Designing an antibody against a DUF2007 domain-containing protein

The target is a DUF2007 domain-containing protein from Sphingobacteriaceae, and the sequence used here may be one domain of a longer protein. The binder is an antibody Fv, a VH paired with a VL. Every structure and every outcome below is the output of a structure prediction model; no assay has tested any of it.

Target sequence: MNSNWTKVKVFTNQLQAEIVKQMLVENNIPAVVLNKQDSSYHFGVLELYVDNEHTLEATALIDSFNDEDEISNEN

Starting design, VH and VL: VH: QVQLVQSGAEVKKPGSSVKVSCKASGYTNKYYGINWVRQAPGQGLEWMGWIVLRSGTPYYNPKFKGRVTITADKSTSTAYMELSSLRSEDTAVYYCARARGTPIFDYWGQGTTVTVSS VL: DIVMTQSPDSLAVSLGERATINCRSSQSFDDPLVPINFEWYQQKPGQPPKLLIYKVSNRFSGVPDRFSGSGSGTDFTLTISSLQAEDVAVYYCFHAVGNEYTFGGGTKVEIK

The two are predicted to dock like this:
């Protein structure tokens, strides 16, 4: 199967996944969230994919996003 | 500096609806959700749903599906929670909270008391 | 459906003594590469909840270091190492996984 998508992050809840996805989309990075169901166990694993061309940029944005703190950035 | 300010207390009759607002202010990251939790008198916390503010995409606790509607106005950074077909057991304090992801919820509004009585 | 069971329902502790609150989740998510979204909240009468601990053991900004969280699997603990008068509150555990966002039933902490 042809894949133009790279997995850049894994989440265990919908809120985390949707917030990061929205941040990427607003930075013009196509992103999709897949709810991965596995026959082995109980699951809530959510995988975030971006297109291959944006992998480095997406990873950098995700890392920077997670470093923002509670002090209302730029106050 | 982050604040969530909710609309005022409401007294409602059974069968009616209530709409509570939650305005976020302060200079914060714009990528967050607004979460809604309620607390009946003397009871614990019950999650109702959340909305991603900028996308307007709501997510609901299935227990409330069909009665709760969560919406957002990103131009005013305000979320709304509307609960319909009210009954006496809906009497509670309704809280909003910023849903950041990590932490899941961090800053909370002051609460809005909704009283449903005949 | 996830059920979060807190114990005890209430706890009376002398000032300066240790308070221990337990929370058990009916479901475990045991993936070492994915963080556990388990949190503790404090709620004083007439006030909204306040976040204390996130990701099991991380203190939120402004939370005194007498508060600590620990646990893994299905069993989680909040510890107040030296109870202060301002710690009288109800404490809630919270777990987020998939589309489930679940609070425990609460533990009321009082001064003995």
């Amino acid at each position: 199967m042809n894949s133009n998508w790279t997995k850049v992050k894994v989440f265990t809840n919908q809120l985390q996944a949707e917030i990061v996805k929205q941040m990427l989309v607003e930075n013009n990075i196509p992103a999709v969230v897949l709810n991965k169901q596995d026959s082995s166990y109980h699951f809530g694993v959510l995988e975030l994919y971006v297109d291959n061309e944006h992998t480095l940029e997406a990873t950098a944005l995700i890392d920077s996003f997670n470093d923002e703190d509670e002090i209302s950035n730029e106050n | 500096q982050v604040q969530l300010v909710q609309s005022g207390a409401e007294v409602k009759k059974p069968g009616s609806s209530v709409k509570v607002s939650c305005k976020a202010s302060g200079y914060t990251n714009k990528y967050y959700g607004i979460n809604w939790v309620r607390q009946a008198p003397g009871q614990g916390l019950e999650w109702m749903g959340w909305i991603v503010l900028r996308s307007g995409t709501p997510y609901y606790n299935p227990k409330f599906k069909g009665r709760v509607t969560i919406t957002a106005d990103k131009s005013t950074s305000t979320a709304y929670m509307e609960l319909s077909s009210l009954r006496s057991e809906d009497t509670a304090v309704y809280y909003c909270a910023r849903a950041r992801g990590t932490p899941i919820f961090d800053y909370w509004g002051q609460g809005t008391t909704v009283t449903v009585s005949s | 459906d996830i059920v979060m069971t807190q114990s005890p329902d209430s706890l009376a502790v002398s000032l300066g003594e240790r308070a221990t609150i337990n929370c058990r989740s009916s479901q475990s998510f045991d993936d070492p590469l994915v963080p556990i979204n388990f949190e503790w909240y404090q709620q004083k009468p007439g006030q909204p909840p306040k976040l204390l601990i996130y990701k099991v053991s991380n203190r939120f900004s402004g939370v005194p270091d007498r508060f600590s969280g620990s646990g893994s699997g299905t069993d989680f603990t909040l510890t107040i190492s030296s109870l202060q008068a301002e710690d009288v509150a109800v404490y809630y555990c919270f777990h987020a996984v998939g589309n489930e966002y679940t609070f425990g039933g609460g533990t009321k902490v009082e001064i003995k």

Residues are numbered sequentially along each chain shown. The site on the target has three parts. One is a helix and the loop leading into it, from Thr12 and Asn13 through Gln14, Glu18 and Gln22 to Glu26. Another is a loop and strand edge around Phe43, Gly44, Val45 and Leu46, close to Val10. The last is a second helix with Phe65, Asn66 and Asp69. The surface is thus mixed: greasy patches sit among polar and acidic side chains.

Each candidate applies its swaps to the baseline, which is the best design so far. The first baseline is the starting design.

1. Q: VH Ile104 lies in CDR-H3. What happens when a polar side chain replaces this greasy one, Ile104 to Asn? A: Predicted binding is stronger, and this candidate becomes the new baseline. Ile104 rests against target Gln16, while Asn104 hydrogen-bonds to target Asn13. The pose shifts: the backbone of VH Gly101 now also bonds to Asn13, and VH Tyr59 loses its contacts with Gln14 and Glu18. A likely reason is that a polar side chain suits polar Asn13 better than a greasy one does.

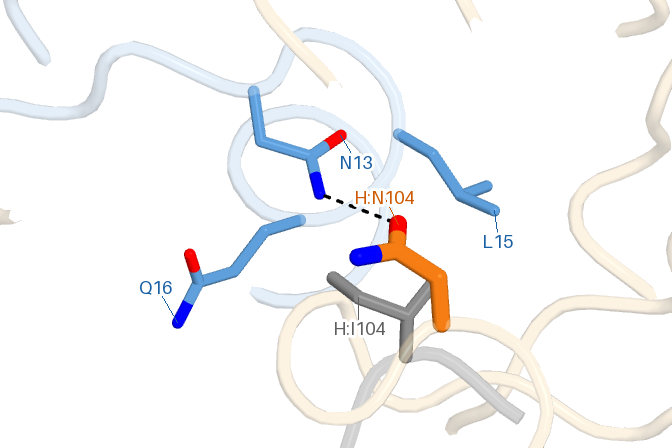
Close-up of VH Ile104 to Asn with target residues Asn13, Leu15 and Gln16; the old side chain is gray, the new one orange and the target blue. Each close-up shows one of several predicted models, with close polar atoms joined by dashes; the text counts only contacts that most of the models share.

2. Q: Two VH swaps come together, Thr28 to Gly in CDR-H1 and Asp106 to Ser in CDR-H3. Do they matter? A: Predicted binding is about the same, so the baseline stays. Neither original residue has a steady target contact. Gly28 only grazes Glu68, and Ser106 hydrogen-bonds to Asp69. VH Arg98 gains a salt bridge with Glu68, but the Gly101 backbone loses its bond to Asn13. These gains and losses may simply offset each other.

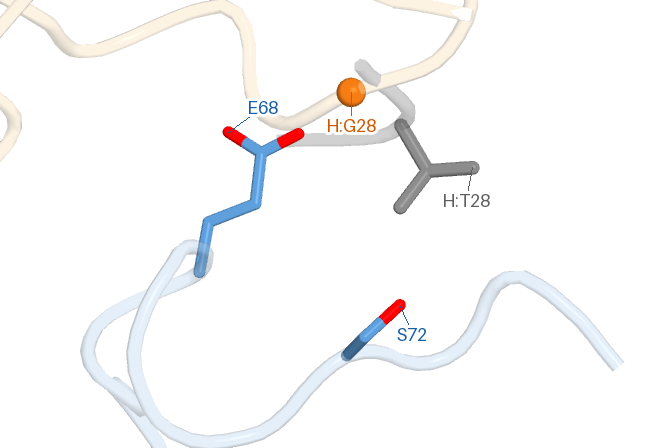
Close-up of VH Thr28 to Gly with target residues Glu68 and Ser72.

3. Q: VH Ser55 is a small polar residue in CDR-H2. Can it become a larger, greasy one, Ser55 to Leu? A: This swap is predicted to weaken binding severely, and the baseline stands. Both Ser55 and Leu55 sit against target Gln22, and VH Ala99 even gains contact with Leu15, so the contact list does not account for the drop. One possibility is that a bulky greasy group is a poor match for polar Gln22.

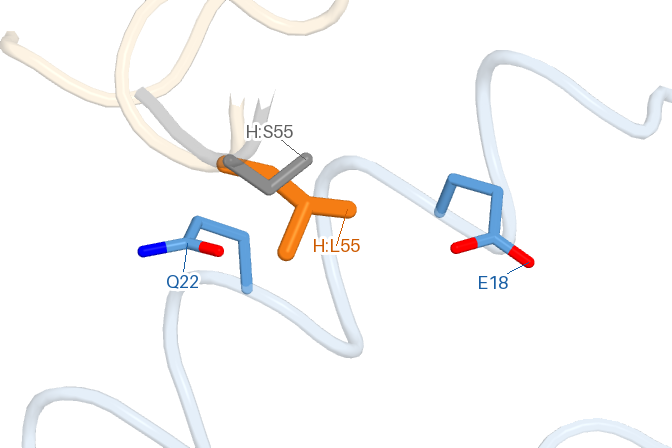
Close-up of VH Ser55 to Leu with target residues Glu18 and Gln22.

4. Q: Two VL valines each grow slightly, Val34 to Leu in CDR-L1 and Val97 to Leu in CDR-L3. Does the added bulk help? A: The pair is predicted to improve binding, and it becomes the new baseline. Val34 touches Thr12; Leu34 reaches Val10 as well. Val97 touches Phe43; Leu97 also covers Gly44. VL Asn37 gains a hydrogen bond to Thr12, while VL Gln27 lets go of His42. Larger greasy side chains probably bury more of this patch, though the two swaps are not separated here.

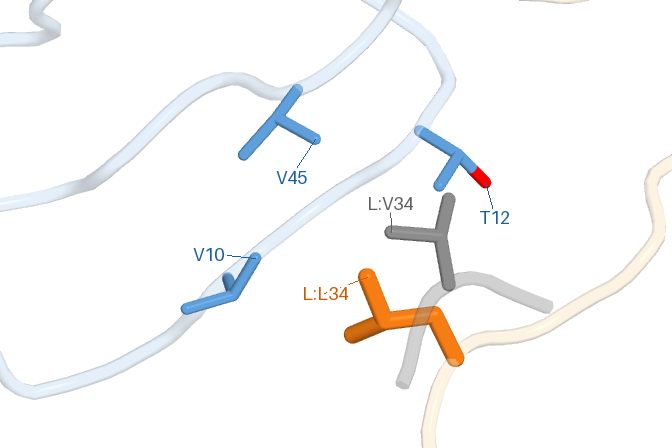
Close-up of VL Val34 to Leu with target residues Val10, Thr12 and Val45.

5. Q: Next come VH Tyr32 to Ile in CDR-H1 and VL Asn37 to Phe in CDR-L1. How does the interface respond? A: The candidate is predicted to bind far worse, and the baseline is kept. Residue 32 only brushes Ile19 before and after. Asn37 hydrogen-bonds to Thr12, whereas Phe37 lies against Asn13. The pose shifts, and VH Gly101 and Asn104 both lose their bonds to Asn13. Putting an aromatic ring beside polar Asn13 may be costly, but the trial cannot assign the loss to either swap.

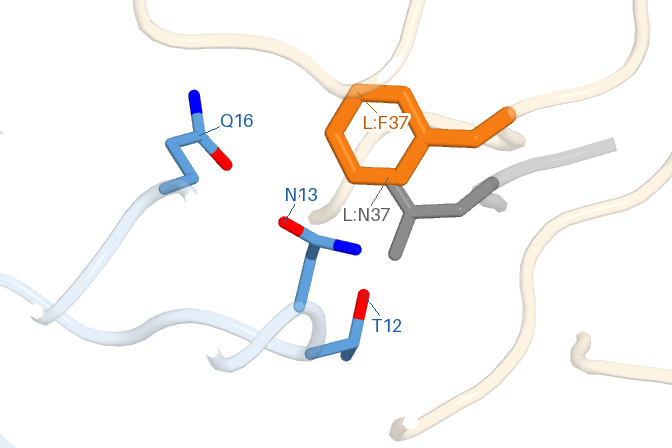
Close-up of VL Asn37 to Phe with target residues Thr12, Asn13 and Gln16.

6. Q: VH Gly101, in CDR-H3, has no side chain. What does a long, charged one do there, Gly101 to Lys? A: Predicted binding hardly changes, and the baseline remains. The backbone at 101 trades its hydrogen bond to Asn13 for one to Gln16. The new lysine side chain bonds to the backbone of Asn66 and Glu68 and rests on Asn66. The new contacts perhaps only repay the one given up.

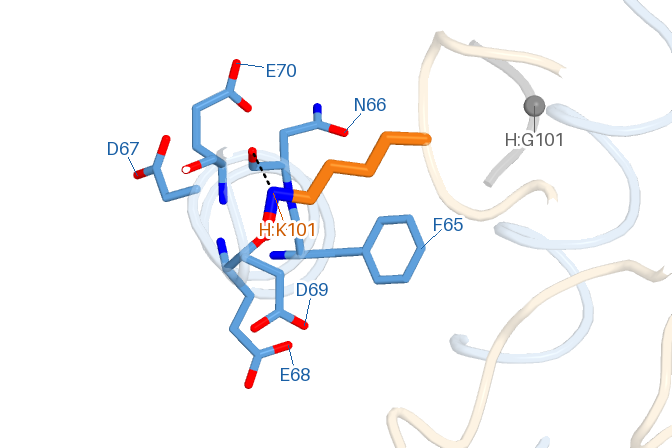
Close-up of VH Gly101 to Lys with target residues Phe65 to Glu70, the old binder laid onto the new pose.

7. Q: What if VH Gly101 to Lys is joined by its CDR-H3 neighbor, Pro103 to Ile? A: The result is again level with the baseline, as far as the prediction goes, and nothing is carried forward. Lys101 hydrogen-bonds to the backbone of Phe65 and packs against that residue, while its own backbone bonds to Gln16 instead of Asn13. Pro103 has no steady contact, and Ile103 only skims Gln16. VH Tyr31 loses its hydrogen bond to Glu26, which may cancel what lysine adds.

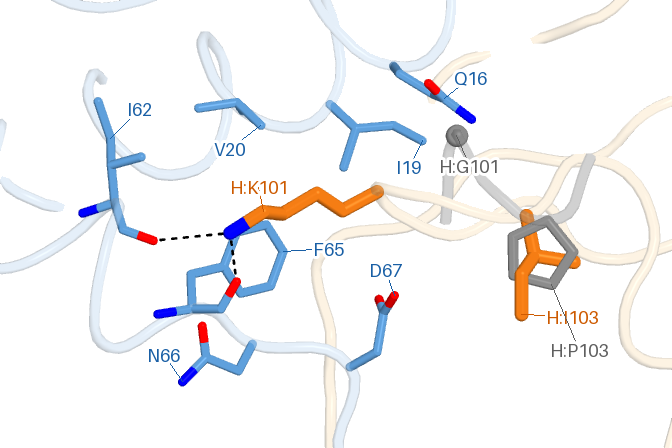
Close-up of VH Gly101 to Lys and Pro103 to Ile, with target residues including Gln16, Ile19, Phe65 and Asn66.

8. Q: VH Tyr31 to Phe removes a hydroxyl in CDR-H1, and VH Thr102 to Lys adds a charge in CDR-H3. Where does that leave binding? A: It is predicted to stay about where it was, and so does the baseline. Phe31 gives up the hydrogen bond to Glu26 but still covers Met23, Glu26 and Phe65, and adds Gln22. Residue 102 makes only glancing contact either way. VH Lys30 now forms a salt bridge with Glu26, which could make up for the lost hydroxyl.

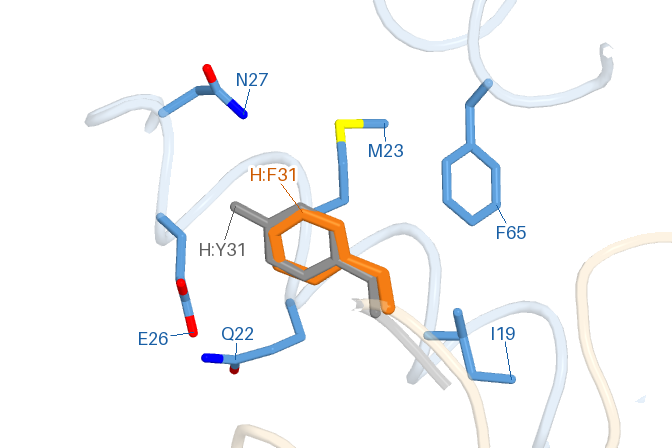
Close-up of VH Tyr31 to Phe with target residues including Gln22, Met23, Glu26 and Phe65.

9. Q: VH Arg54 to Leu removes a positive charge from CDR-H2, while VH Gly101 to Lys adds one in CDR-H3. Is that an even trade? A: Roughly, yes: predicted binding is unchanged within the model's resolution, and the baseline holds. Arg54 has a salt bridge with Glu26; Leu54 lacks it but touches Gln22 as well as Glu26. Lys101 hydrogen-bonds to the backbone of Glu68, and VH Arg100 gains a salt bridge with Glu68. Charge pairing gained at one end may balance charge pairing lost at the other.

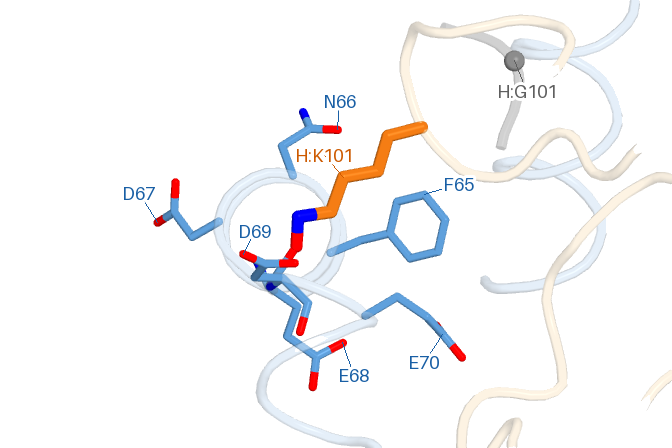
Close-up of VH Gly101 to Lys with target residues Phe65 to Glu70, the old binder laid onto the new pose.

10. Q: VH Gly101 to Lys now comes with VL Gly98 to Tyr, which puts a large ring in CDR-L3. Does the ring find a place? A: The pair is predicted to impair binding, so the baseline stays. Tyr98 keeps the backbone bonds to Thr12 and Gln14 and spreads over Thr12, Phe43, Gly44 and Leu46, but VL Leu97 loses Gly44. Lys101 alone is neutral, so suspicion falls on the tyrosine or on the combination. The contacts, which mostly increase, do not explain the loss.

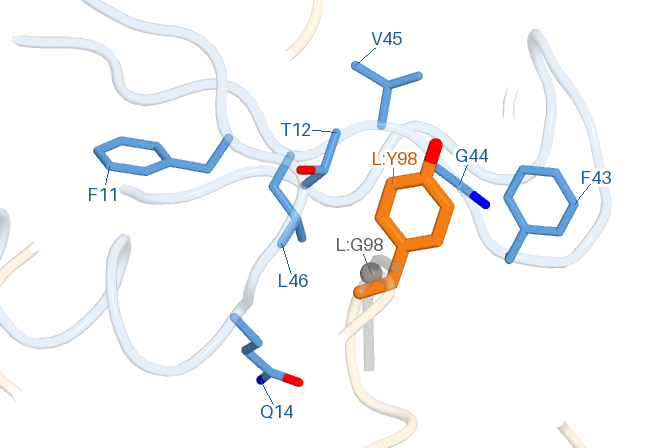
Close-up of VL Gly98 to Tyr with target residues including Thr12, Phe43, Gly44 and Leu46.

11. Q: VL Tyr101 is an aromatic residue with a hydroxyl in CDR-L3. Can a plain greasy residue stand in, Tyr101 to Leu? A: Predicted binding is much weaker, and the baseline is retained. Tyr101 hydrogen-bonds to Asn13 and to the backbone of Gln14 and Leu15. Leu101 has no steady contact with the target at all. The simplest inference is that leucine, with no polar group, cannot replace those hydrogen bonds.

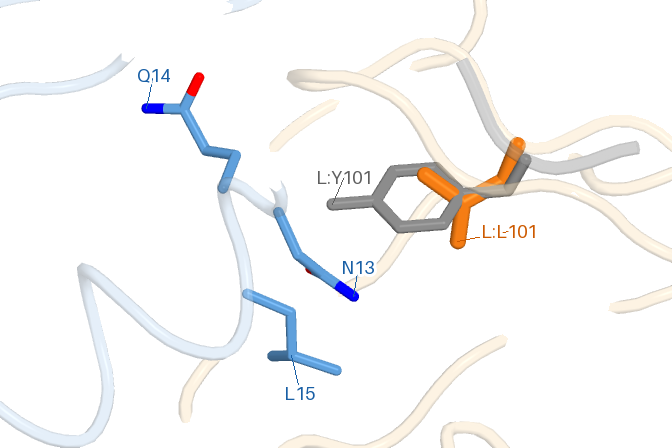
Close-up of VL Tyr101 to Leu with target residues Asn13, Gln14 and Leu15.

12. Q: VH Arg100 is a long, charged residue in CDR-H3. What does Arg100 to Thr cost? A: Very little, it seems: predicted binding is about the same, and the baseline does not move. Arg100 has a salt bridge with Asp69 and a hydrogen bond to the backbone of Phe65, and Thr100 merely grazes the target. Elsewhere, VH Thr102 gains a hydrogen bond to Gln16 and VL Asn37 one to the backbone of Thr12. Those may compensate for the missing charge pair.

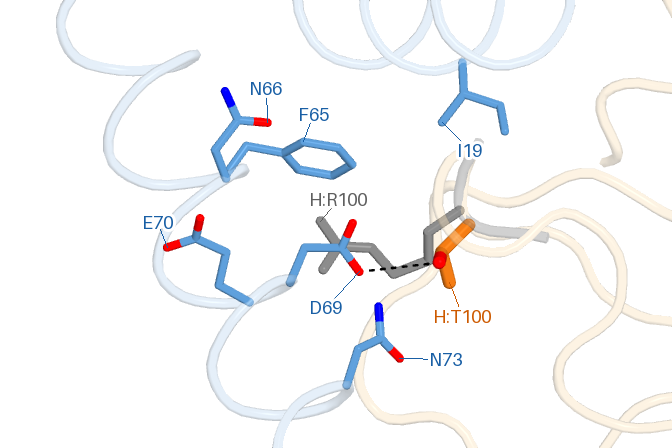
Close-up of VH Arg100 to Thr with target residues including Ile19, Phe65, Asn66 and Asp69.

13. Q: VL Phe29 is an aromatic residue in CDR-L1. Is a smaller greasy residue enough, Phe29 to Leu? A: The swap is predicted to weaken binding, and the baseline stays. Phe29 lies against Thr12 and Val45; Leu29 holds no steady contact. The pose shifts, and the backbone of VL Pro35 loses its hydrogen bond to Thr12. Leucine is probably too small to cover what the ring covers.

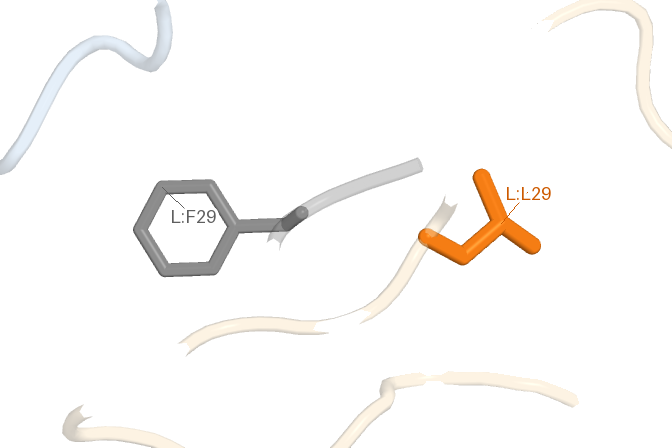
Close-up of VL Phe29 to Leu, the old binder laid onto the new pose, with no target residue near enough to be drawn.

14. Q: VL Gly98 in CDR-L3 is swapped again, this time for a small polar residue, Gly98 to Thr. Is there room? A: Apparently so, since predicted binding is neither better nor worse in any clear way, and the baseline remains. The backbone bonds to Thr12 and Gln14 persist. Thr98 adds hydrogen bonds to the backbone of Phe43 and Gly44 and touches Phe43 and Leu46. In exchange, VL Leu34 leaves Val10 and Leu97 leaves Gly44, so lost greasy contact may offset the new bonds.

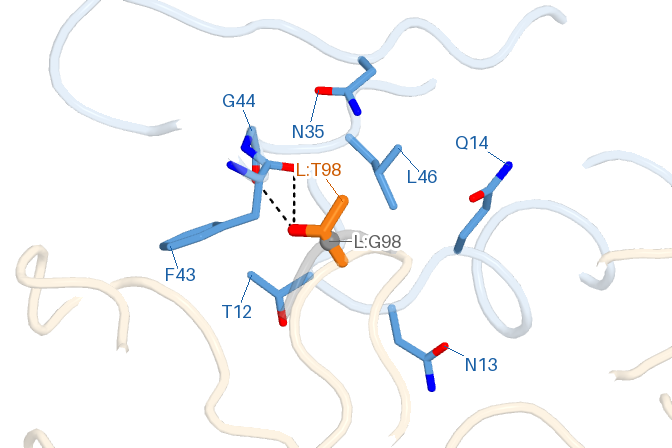
Close-up of VL Gly98 to Thr with target residues including Thr12, Gln14, Phe43, Gly44 and Leu46.

15. Q: VH Tyr31 to Phe in CDR-H1 and VH Arg100 to Thr in CDR-H3 are now combined. Do two polar losses add up? A: Not in the model, which predicts binding on a par with the baseline, so the latter stands. Phe31 loses the bond to Glu26 but keeps its packing and adds Gln22. Thr100 has no steady contact, so the Asp69 salt bridge is gone. VH Ala99 gains Leu15, and the Gly101 backbone switches from Asn13 to Gln16. Aromatic packing at 31 perhaps matters more than the hydroxyl.

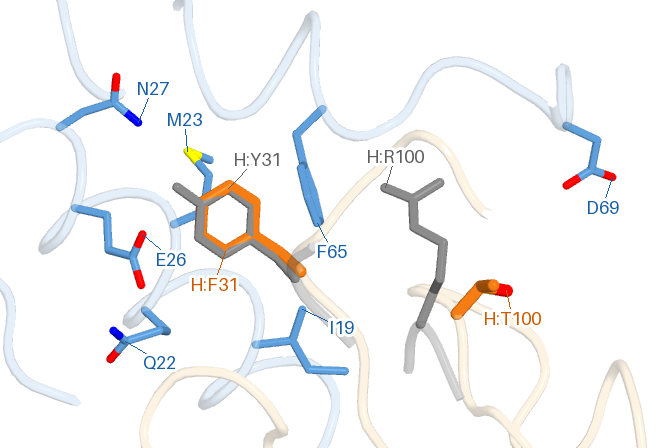
Close-up of VH Tyr31 to Phe and Arg100 to Thr, with target residues including Gln22, Met23, Glu26, Phe65 and Asp69.

16. Q: VH Arg100 to Thr and VH Gly101 to Lys move the positive charge one position along CDR-H3. Does the site notice? A: Hardly: predicted binding is similar, and the baseline is kept. Thr100 only grazes the target, while Lys101 takes over the salt bridge with Asp69, hydrogen-bonds to the backbone of Phe65, and rests on Phe65, Asn66 and Asp69. One positive side chain appears able to stand in for the other beside this acid.

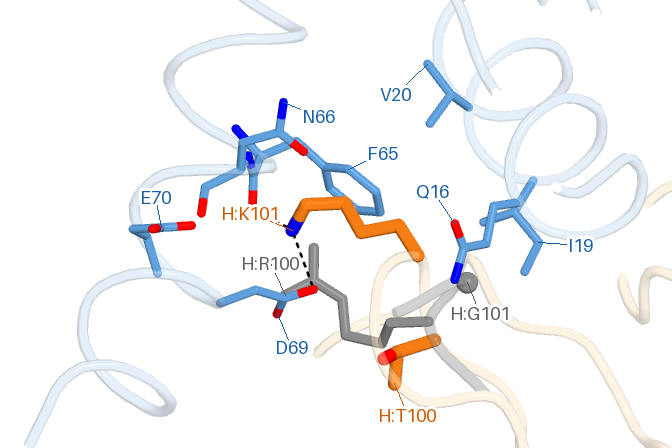
Close-up of VH Gly101 to Lys and Arg100 to Thr, with target residues including Gln16, Phe65, Asn66 and Asp69.

17. Q: VH Pro103, a rigid residue in CDR-H3, becomes a flexible greasy one, Pro103 to Leu. What follows? A: The candidate is predicted to bind worse, and the baseline is unchanged. Pro103 has no steady contact, and Leu103 only skims Gln16. The Gly101 backbone loses its bond to Asn13, although Thr102's backbone gains one to Gln16 and Ala99 gains Leu15. These contacts do not clearly explain the result, particularly as Ile103 alongside Lys101 is neutral.

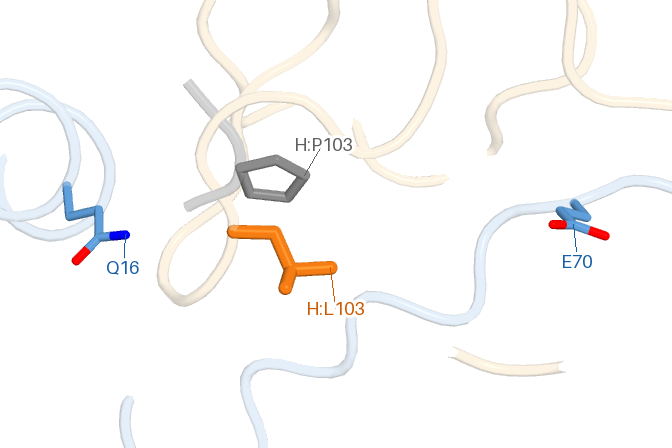
Close-up of VH Pro103 to Leu with target residues Gln16 and Glu70.

The best design overall is therefore the starting Fv with VH Ile104 to Asn, VL Val34 to Leu and VL Val97 to Leu. Its predicted binding is far stronger than that of the starting design.

Final design, VH and VL: VH: QVQLVQSGAEVKKPGSSVKVSCKASGYTNKYYGINWVRQAPGQGLEWMGWIVLRSGTPYYNPKFKGRVTITADKSTSTAYMELSSLRSEDTAVYYCARARGTPNFDYWGQGTTVTVSS VL: DIVMTQSPDSLAVSLGERATINCRSSQSFDDPLLPINFEWYQQKPGQPPKLLIYKVSNRFSGVPDRFSGSGSGTDFTLTISSLQAEDVAVYYCFHALGNEYTFGGGTKVEIK

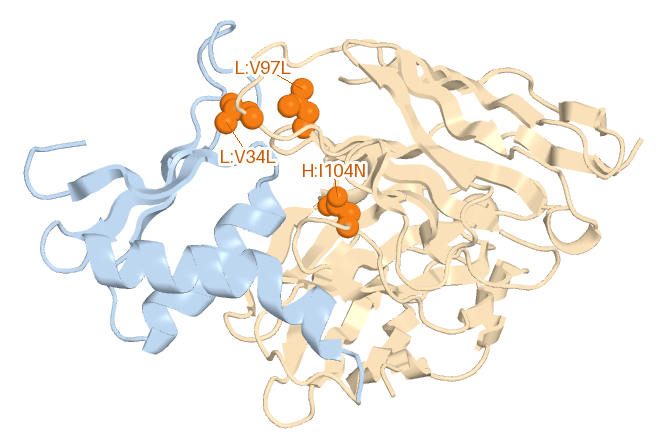
The whole final complex, target pale blue and binder pale orange, with the side chains that differ from the start shown as orange spheres.

What this target wants from a binder

The predictions favor a VL that grips the Thr12 to Leu15 stretch. Tyr101 is the clearest case: it needs its hydrogen-bonding aromatic side chain, and leucine fails there. Phe29 should stay a large aromatic. Positions 34 and 97 favor leucine over valine near Val10, Phe43 and Gly44, though only as a pair. At Gly98, threonine is tolerated; tyrosine is best avoided, with some doubt because it was tried only beside Lys101.

On the VH, position 104 favors polar asparagine facing Asn13, and position 55 favors small, polar serine over leucine. Position 31 should stay aromatic; phenylalanine holds level with tyrosine, though only alongside other swaps. Charge is more negotiable. Arg100 can go, Gly101 can become lysine, and Arg54 to Leu is neutral beside Lys101, so a salt bridge on this surface is no guarantee of stronger predicted binding. Leucine at 103 is better avoided, for reasons the contacts leave open. Replacing VH Tyr32 and VL Asn37 together with Ile and Phe is also disfavored, with the blame unassigned. VH Trp50 and Val52 touch the first helix throughout the final model, but no swap tests them, so their importance remains a guess.